Q: Which surface of the target, a BrnT family toxin from Sphingobium fuliginis, does this 71-residue minibinder cover? Here are the sequences.

Target: MEVESDPAKDATNIAKHGVSLQAAERFDWDTALVVEDDRFDYGEMRFYAVGYIGDRLHTLIYADGSHEDAVRAISLWPSTRAEVKRYEA

Starting binder: RQRVKARSLRAGRKAARVLRRVRGLSPEERRVLEAIASTPPRRERHGYVYELPPGISIDSQLAALSLIRAA

Co-folded model of the target and the binder:
């Protein structure tokens, strides 16, 4: 899975969460849980995914990318304790 | 409107199995499982998408999907 991202959003994500959006290239889609992110009207369909990068769970907000094999990473952070609990339920 | 993704068509049968076997499901978890067990998905770019009734928390959606994965 190819990851596309906006450099300005990547810089913000690093400043806020300590994680580059480029780390989503290592996101484990095979075991991820994915739901639509409908918490706000973003003007596009966004997804909320919880999955591993290495041995640590991360939460990824993404949209479809520019082509079939791409996703556009919007936000990425190490999963919160609550998210880990839901993933492990 | 709310949607979840699954990697395979087995999610419906697994959801039905969870509904039969697991006790103590919350009302929201049950609604997710019932929707997935009873509604055919749409094929999408990266798998299968199930439409859910509105008003279900993301936490309950994730918990239900975790139960399906384990089934």
């Amino acid at each position: 899975m190819e990851v596309e991202s906006d450099p300005a959003k990547d810089a913000t994500n690093i400043a806020k969460h300590g994680v580059s959006l480029q780390a989503a290239e290592r996101f484990d889609w095979d075991t991820a849980l994915v739901v639509e992110d409908d918490r706000f009207d973003y003007g596009e369909m966004r997804f909320y995914a919880v999955g591993y990068i290495g041995d640590r769970l991360h939460t990824l907000i993404y949209a479809d990318g520019s082509h079939e094999d791409a996703v556009r990473a919007i936000s990425l952070w190490p999963s919160t304790r609550a998210e880990v609990k839901r993933y492990e339920a | 409107r709310q949607r979840v993704k699954a990697r395979s068509l087995r999610a419906g049968r697994k959801a039905a199995r969870v509904l039969r076997r697991v006790r103590g499901l919350s009302p929201e978890e049950r609604r997710v499982l019932e929707a997935i067990a009873s509604t055919p998905p749409r094929r999408e770019r990266h798998g299968y998408v199930y439409e859910l009734p509105p008003g279900i928390s993301i936490d309950s959606q994730l918990a239900a999907l975790s139960l399906i994965r384990a089934a």

A: It covers the target's strand from L33 to E36, a hydrophobic patch including Y48 and V50, the acidic stretch around D64, and the end of the chain from R86 to A89. All structures and outcomes here are computed, with no experiment behind them.

Q: Should I worry about the binder mutations R to K at position 3, V to I at 4 and L to M at 62?

A: Yes, binding is predicted to worsen. K3 keeps the backbone pairing with target E36 but loses the salt bridge, and I4 still rests on target V35. M62 trades target R86 for V35. Either loss could matter, and the start remains the working design.

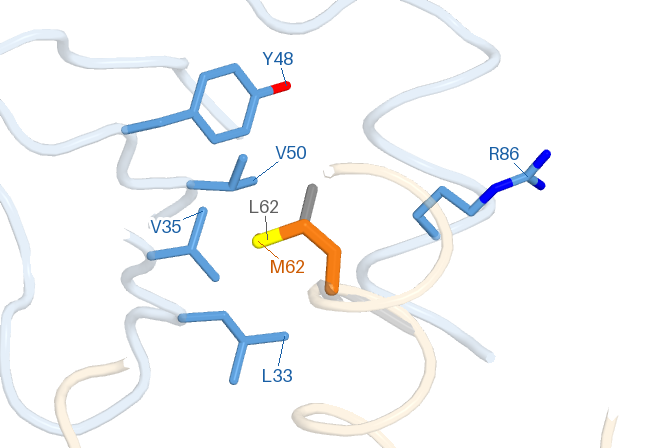
L to M at position 62 near target L33, V35, Y48, V50 and R86, with the old side chain gray, the new orange and the target blue. Here and below, any dashes link polar atoms that lie close in one sampled model; the description keeps to bonds found in a majority of the models.

Q: Is P to R at position 40, with H to R at 46 and S to R at 66, a downgrade?

A: Yes, a large predicted downgrade. Position 40 has no steady contact either way. R46 loses a hydrogen bond to the target's E68 backbone, and R66 loses one to its Y87 backbone. Binder L62 also leaves target V50, so the bulky arginines may unsettle the fit.

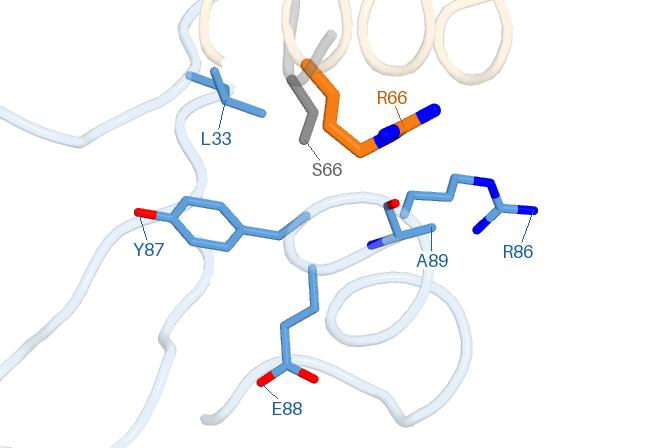
S to R at position 66 near target R86, Y87, E88 and A89.

Q: Would H to Q at position 46, L to F at 62 and A to R at 70 outcompete the working design?

A: Yes, the predictions suggest so. Q46 stays against target M1. F62 keeps leucine's contacts with target L33, Y48, V50 and R86 and adds V35, plausibly filling the patch better. R70 hydrogen-bonds to the target backbone at E88 and A89, where alanine had no steady contact. The credit cannot be divided, and all three carry forward.

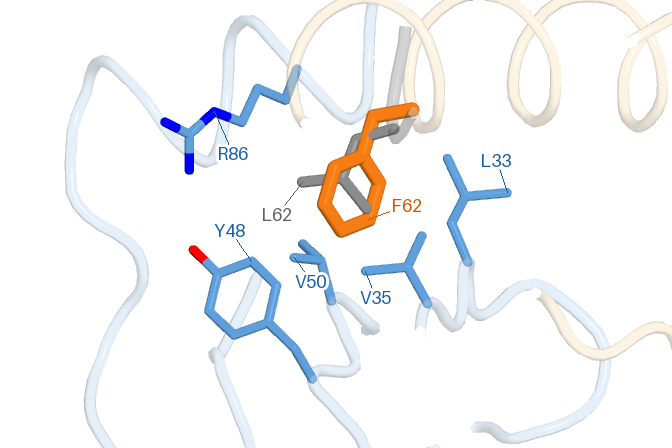
L to F at position 62 among target L33, V35, Y48, V50 and R86.

Q: Would R to A at position 1 change how the binder holds the target?

A: Yes, it is predicted to bind more strongly. Both residues only graze target E36 and D38, so the contacts do not explain the gain. A1 joins the working design.

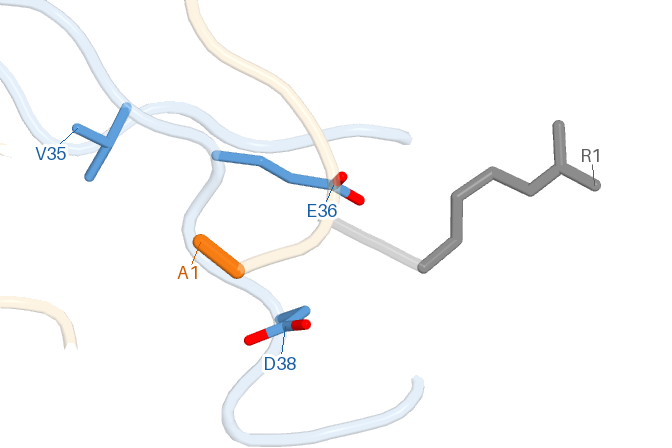
R to A at position 1 near target E36 and D38, with the old binder laid onto the new pose.

Q: Evaluate S to N at position 66: better, worse or equivalent?

A: Equivalent, as modelled. Serine hydrogen-bonds to the target backbone at Y87 and A89, and asparagine at R86 and Y87. Either small polar residue seems to serve, and S66 stays.

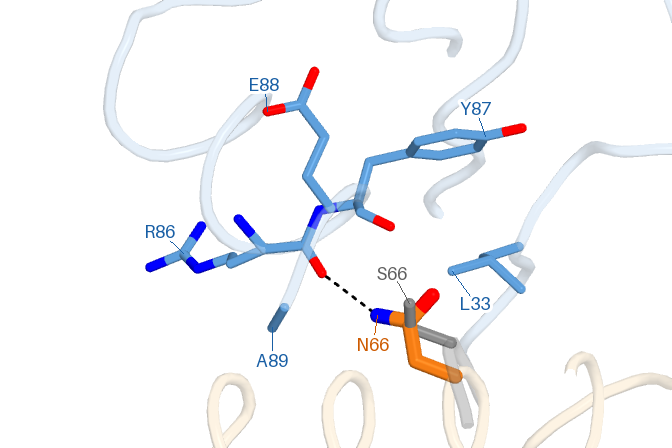
S to N at position 66 beside target R86, Y87 and A89.

Q: Should I worry about F to Y at position 62?

A: Yes, weaker binding is expected. Tyrosine keeps the ring's contacts and adds a hydrogen bond to the target's Y48 backbone. That bond may not repay the cost of burying a hydroxyl in a hydrophobic patch.

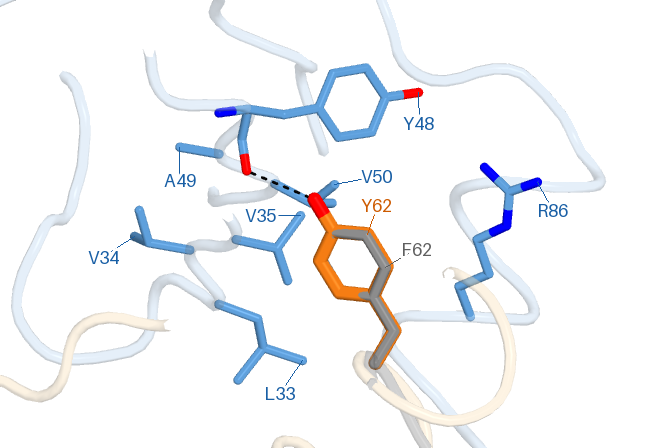
F to Y at position 62 among target L33, V35, Y48, V50 and R86.

Q: Should D to F at position 59 count as a downgrade?

A: Yes, a predicted downgrade. Binder D59 forms a salt bridge with target R86, whereas phenylalanine merely leans against it. The charge pairing appears to be worth more.

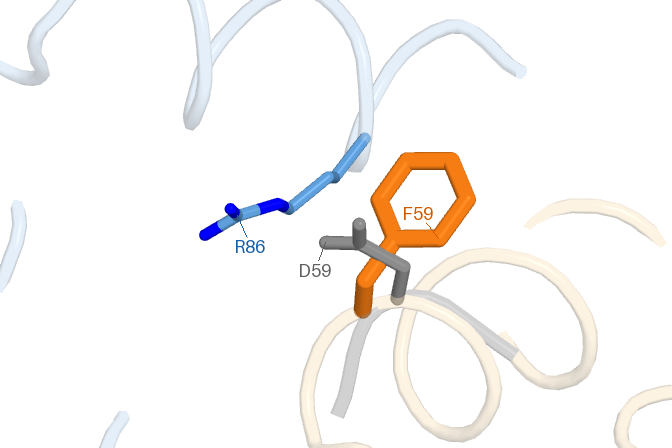
D to F at position 59 beside target R86.

Q: Would A to L at position 1, R to A at 45 and Q to S at 61 outcompete the working design?

A: No, this variant is predicted to lose by a wide margin. L1 hardly reaches the target, and S61 settles against target V35. A45 gives up arginine's salt bridge to target D64 and its hydrogen bonds to the G65 and H67 backbone. That is the likeliest cause, though it is not isolated.

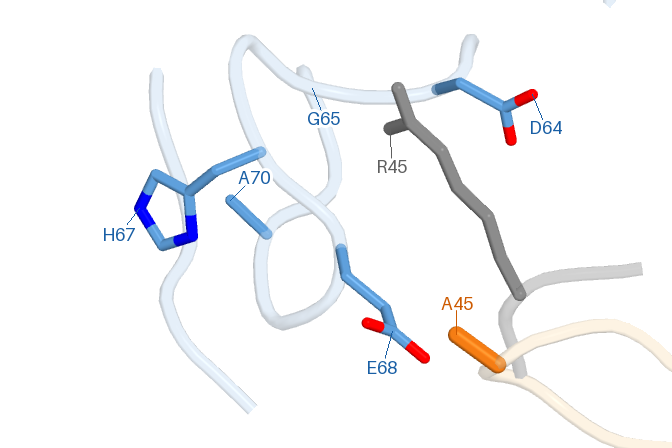
R to A at position 45 near target D64, G65, H67 and E68.

Q: Would Q to M at position 61, F to L at 62 and R to Y at 69 bind any differently?

A: Yes, more weakly in the prediction. M61 gains firmer contact with target V35, but L62 loses target R86, and Y69 keeps target L33 while losing T31 and Y87. Binder R3 also loses its salt bridge to target E36, so the cost may be shared.

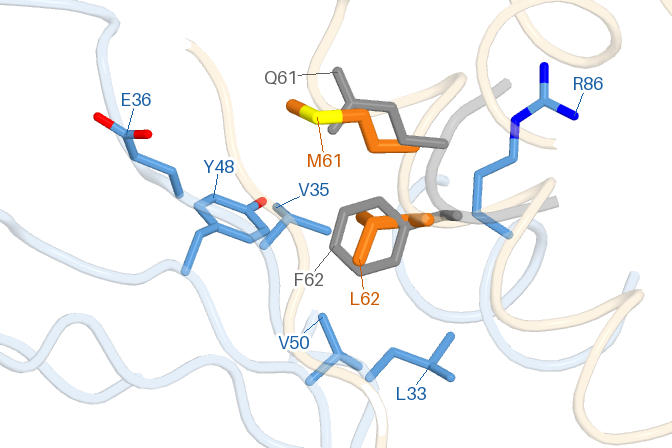
F to L at position 62 and Q to M at 61 near target L33, V35, Y48, V50 and R86.

Q: How does A to S at position 63 rate?

A: It is predicted to be equivalent. Both side chains only brush target R86 and A89, so the hydroxyl seems to have little to do. A63 stays.

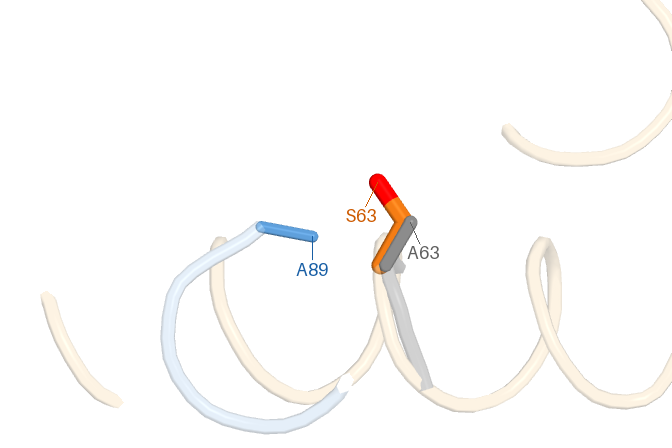
A to S at position 63 near target A89.

Q: Is there cause for worry in A to R at position 1, Q to H at 46 and Y to F at 48?

A: Yes, predicted binding worsens. H46 touches target V71 as well as M1 but lacks the hydrogen bond Q46 makes to the target's E68 backbone in the working design. Binder position 48 has no steady contact either way. Arginine at position 1 already fared worse than alanine, so its return may contribute.

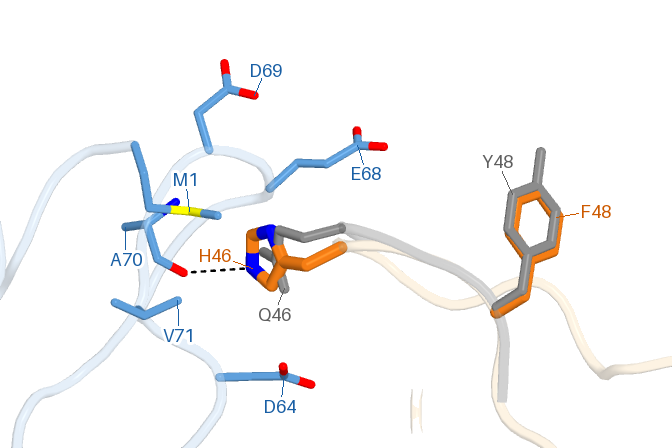
Q to H at position 46 and Y to F at 48 near target M1, E68 and V71.

Q: Would A to P at position 1 be a downgrade?

A: Yes, by the predictions. Alanine skims target E36 and D38, and proline only E36. Such faint contacts offer no clear explanation.

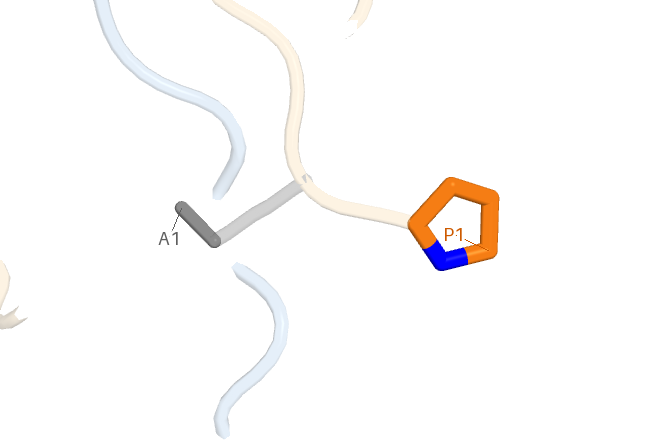
A to P at position 1, with the old binder laid onto the new pose and no target residue close enough to draw.

Q: Would R to M at position 7, A to E at 63 and R to E at 69 outcompete the working design?

A: No, this variant is expected to lose badly. M7 forfeits the salt bridge to target D30 and most contact with W29. E63 rests on target A89, while E69 keeps target T31 but loses L33 and Y87. Replacing two arginines and adding two acids probably suits this acidic target poorly.

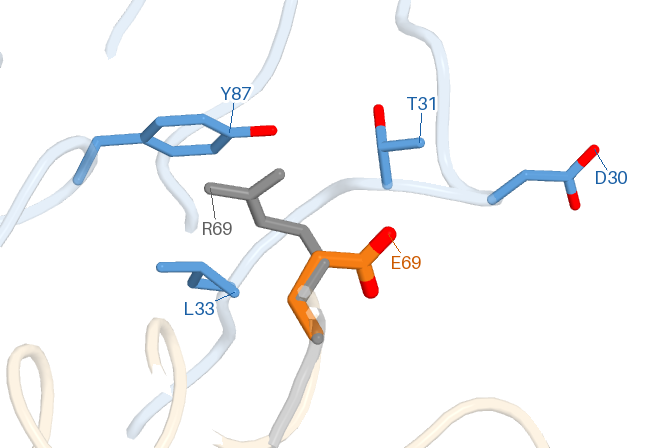
R to E at position 69 near target D30, T31, L33 and Y87.

Q: Would R to N at position 45, F to M at 62 and S to N at 66 alter binding?

A: Yes, it is modelled as much weaker. N45 loses the salt bridge to target D64 and the hydrogen bond to the G65 backbone. M62 retains only target L33 and V50. N66 still bonds to the target's Y87 backbone and made little difference alone, which points toward the other two mutations.

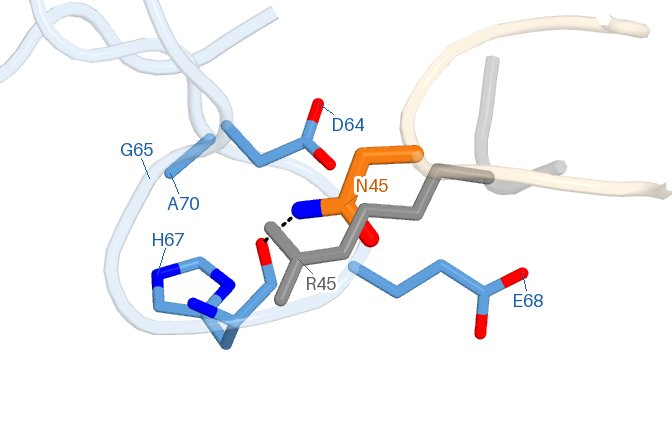
R to N at position 45 near target D64, G65, H67 and E68.

Q: Evaluate E to R at position 44: better, worse or equivalent?

A: Better, as predicted. Glutamate had no steady contact, whereas arginine lies against target M45 and forms a salt bridge with target D64. Binder Q46 shifts its hydrogen bond from target E68 to D69. The charge reversal plausibly turns repulsion into attraction, and R44 enters the working design.

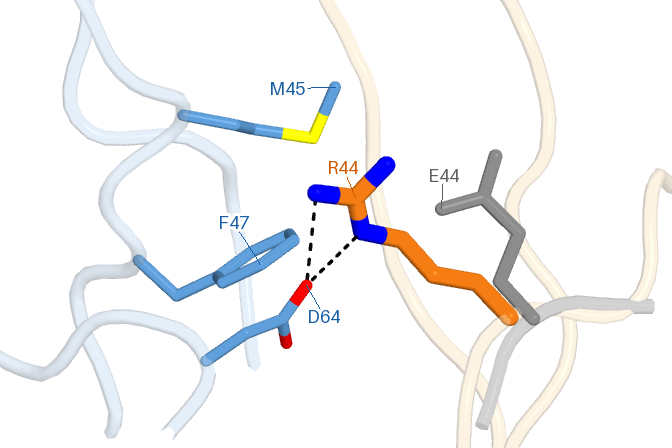
E to R at position 44 near target M45, F47 and D64.

Q: Should L to P at position 65 worry me?

A: Yes, predicted binding is far worse. Leucine sits against target L33, and with proline no reliable bound arrangement emerges. Proline lacks the backbone hydrogen that a helix needs, so it may distort the helix carrying binder F62, S66 and R69.

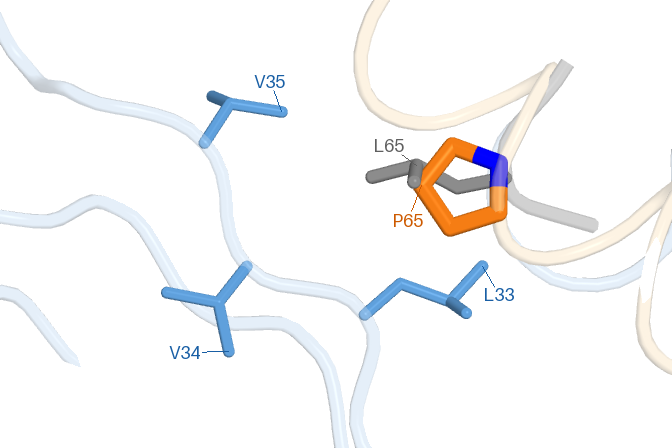
L to P at position 65 near target L33, V34 and V35, with the variant laid onto the earlier pose.

Q: Is K to D at position 5 a downgrade?

A: Yes, a severe predicted downgrade. Binder K5 pairs its backbone with target V34 and lies against V34 and F47. The aspartate variant cannot be placed with confidence. Aspartate is short, negative and poorly suited to strands, any of which could disturb that pairing.

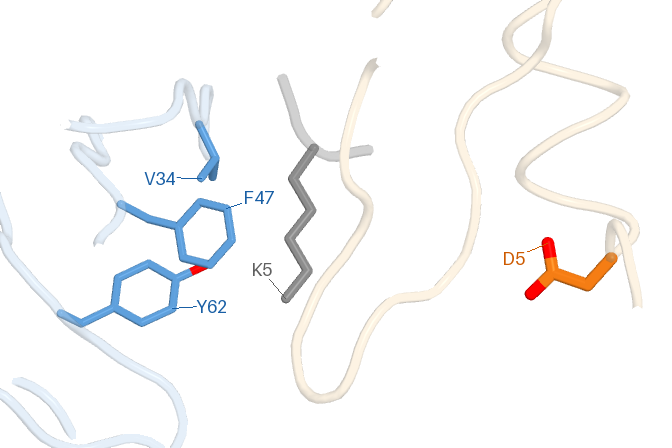
K to D at position 5 near target V34, F47 and Y62, with the variant laid onto the earlier pose.

Q: Which design comes out best overall?

A: The one carrying A1, R44, Q46, F62 and R70. It has a confidently modelled interface and is predicted to bind far better than the start.

Final binder: AQRVKARSLRAGRKAARVLRRVRGLSPEERRVLEAIASTPPRRRRQGYVYELPPGISIDSQFAALSLIRRA

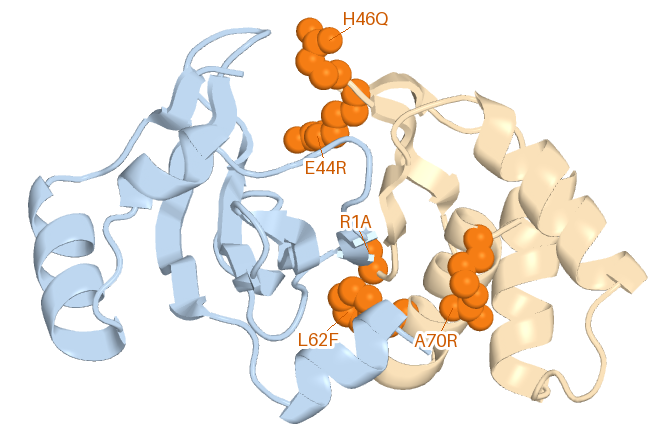
The whole final complex, with the target pale blue, the binder pale orange and side chains that differ from the start as orange spheres.

Q: What does this target want from a binder?

A: The predictions favor a strand at binder positions 3 to 5 paired with target V34 and E36, with lysine at 5. They favor arginines facing the target's acids: 3 for E36, 7 for D30, and 44 and 45 for D64. On the binder's helix, they favor aspartate at 59 for target R86, phenylalanine at 62 in the hydrophobic patch, leucine at 65 against target L33, and a small polar residue at 66. Arginines at 69 and 70 reach the end of the target chain. Support is most direct for positions 5, 44, 59, 62, 65 and 66, which were varied alone, as was position 1, where alanine does best for unclear reasons. The predictions argue against aspartate at 5, tyrosine at 62, proline at 65, and giving up the salt bridges around the hydrophobic patch.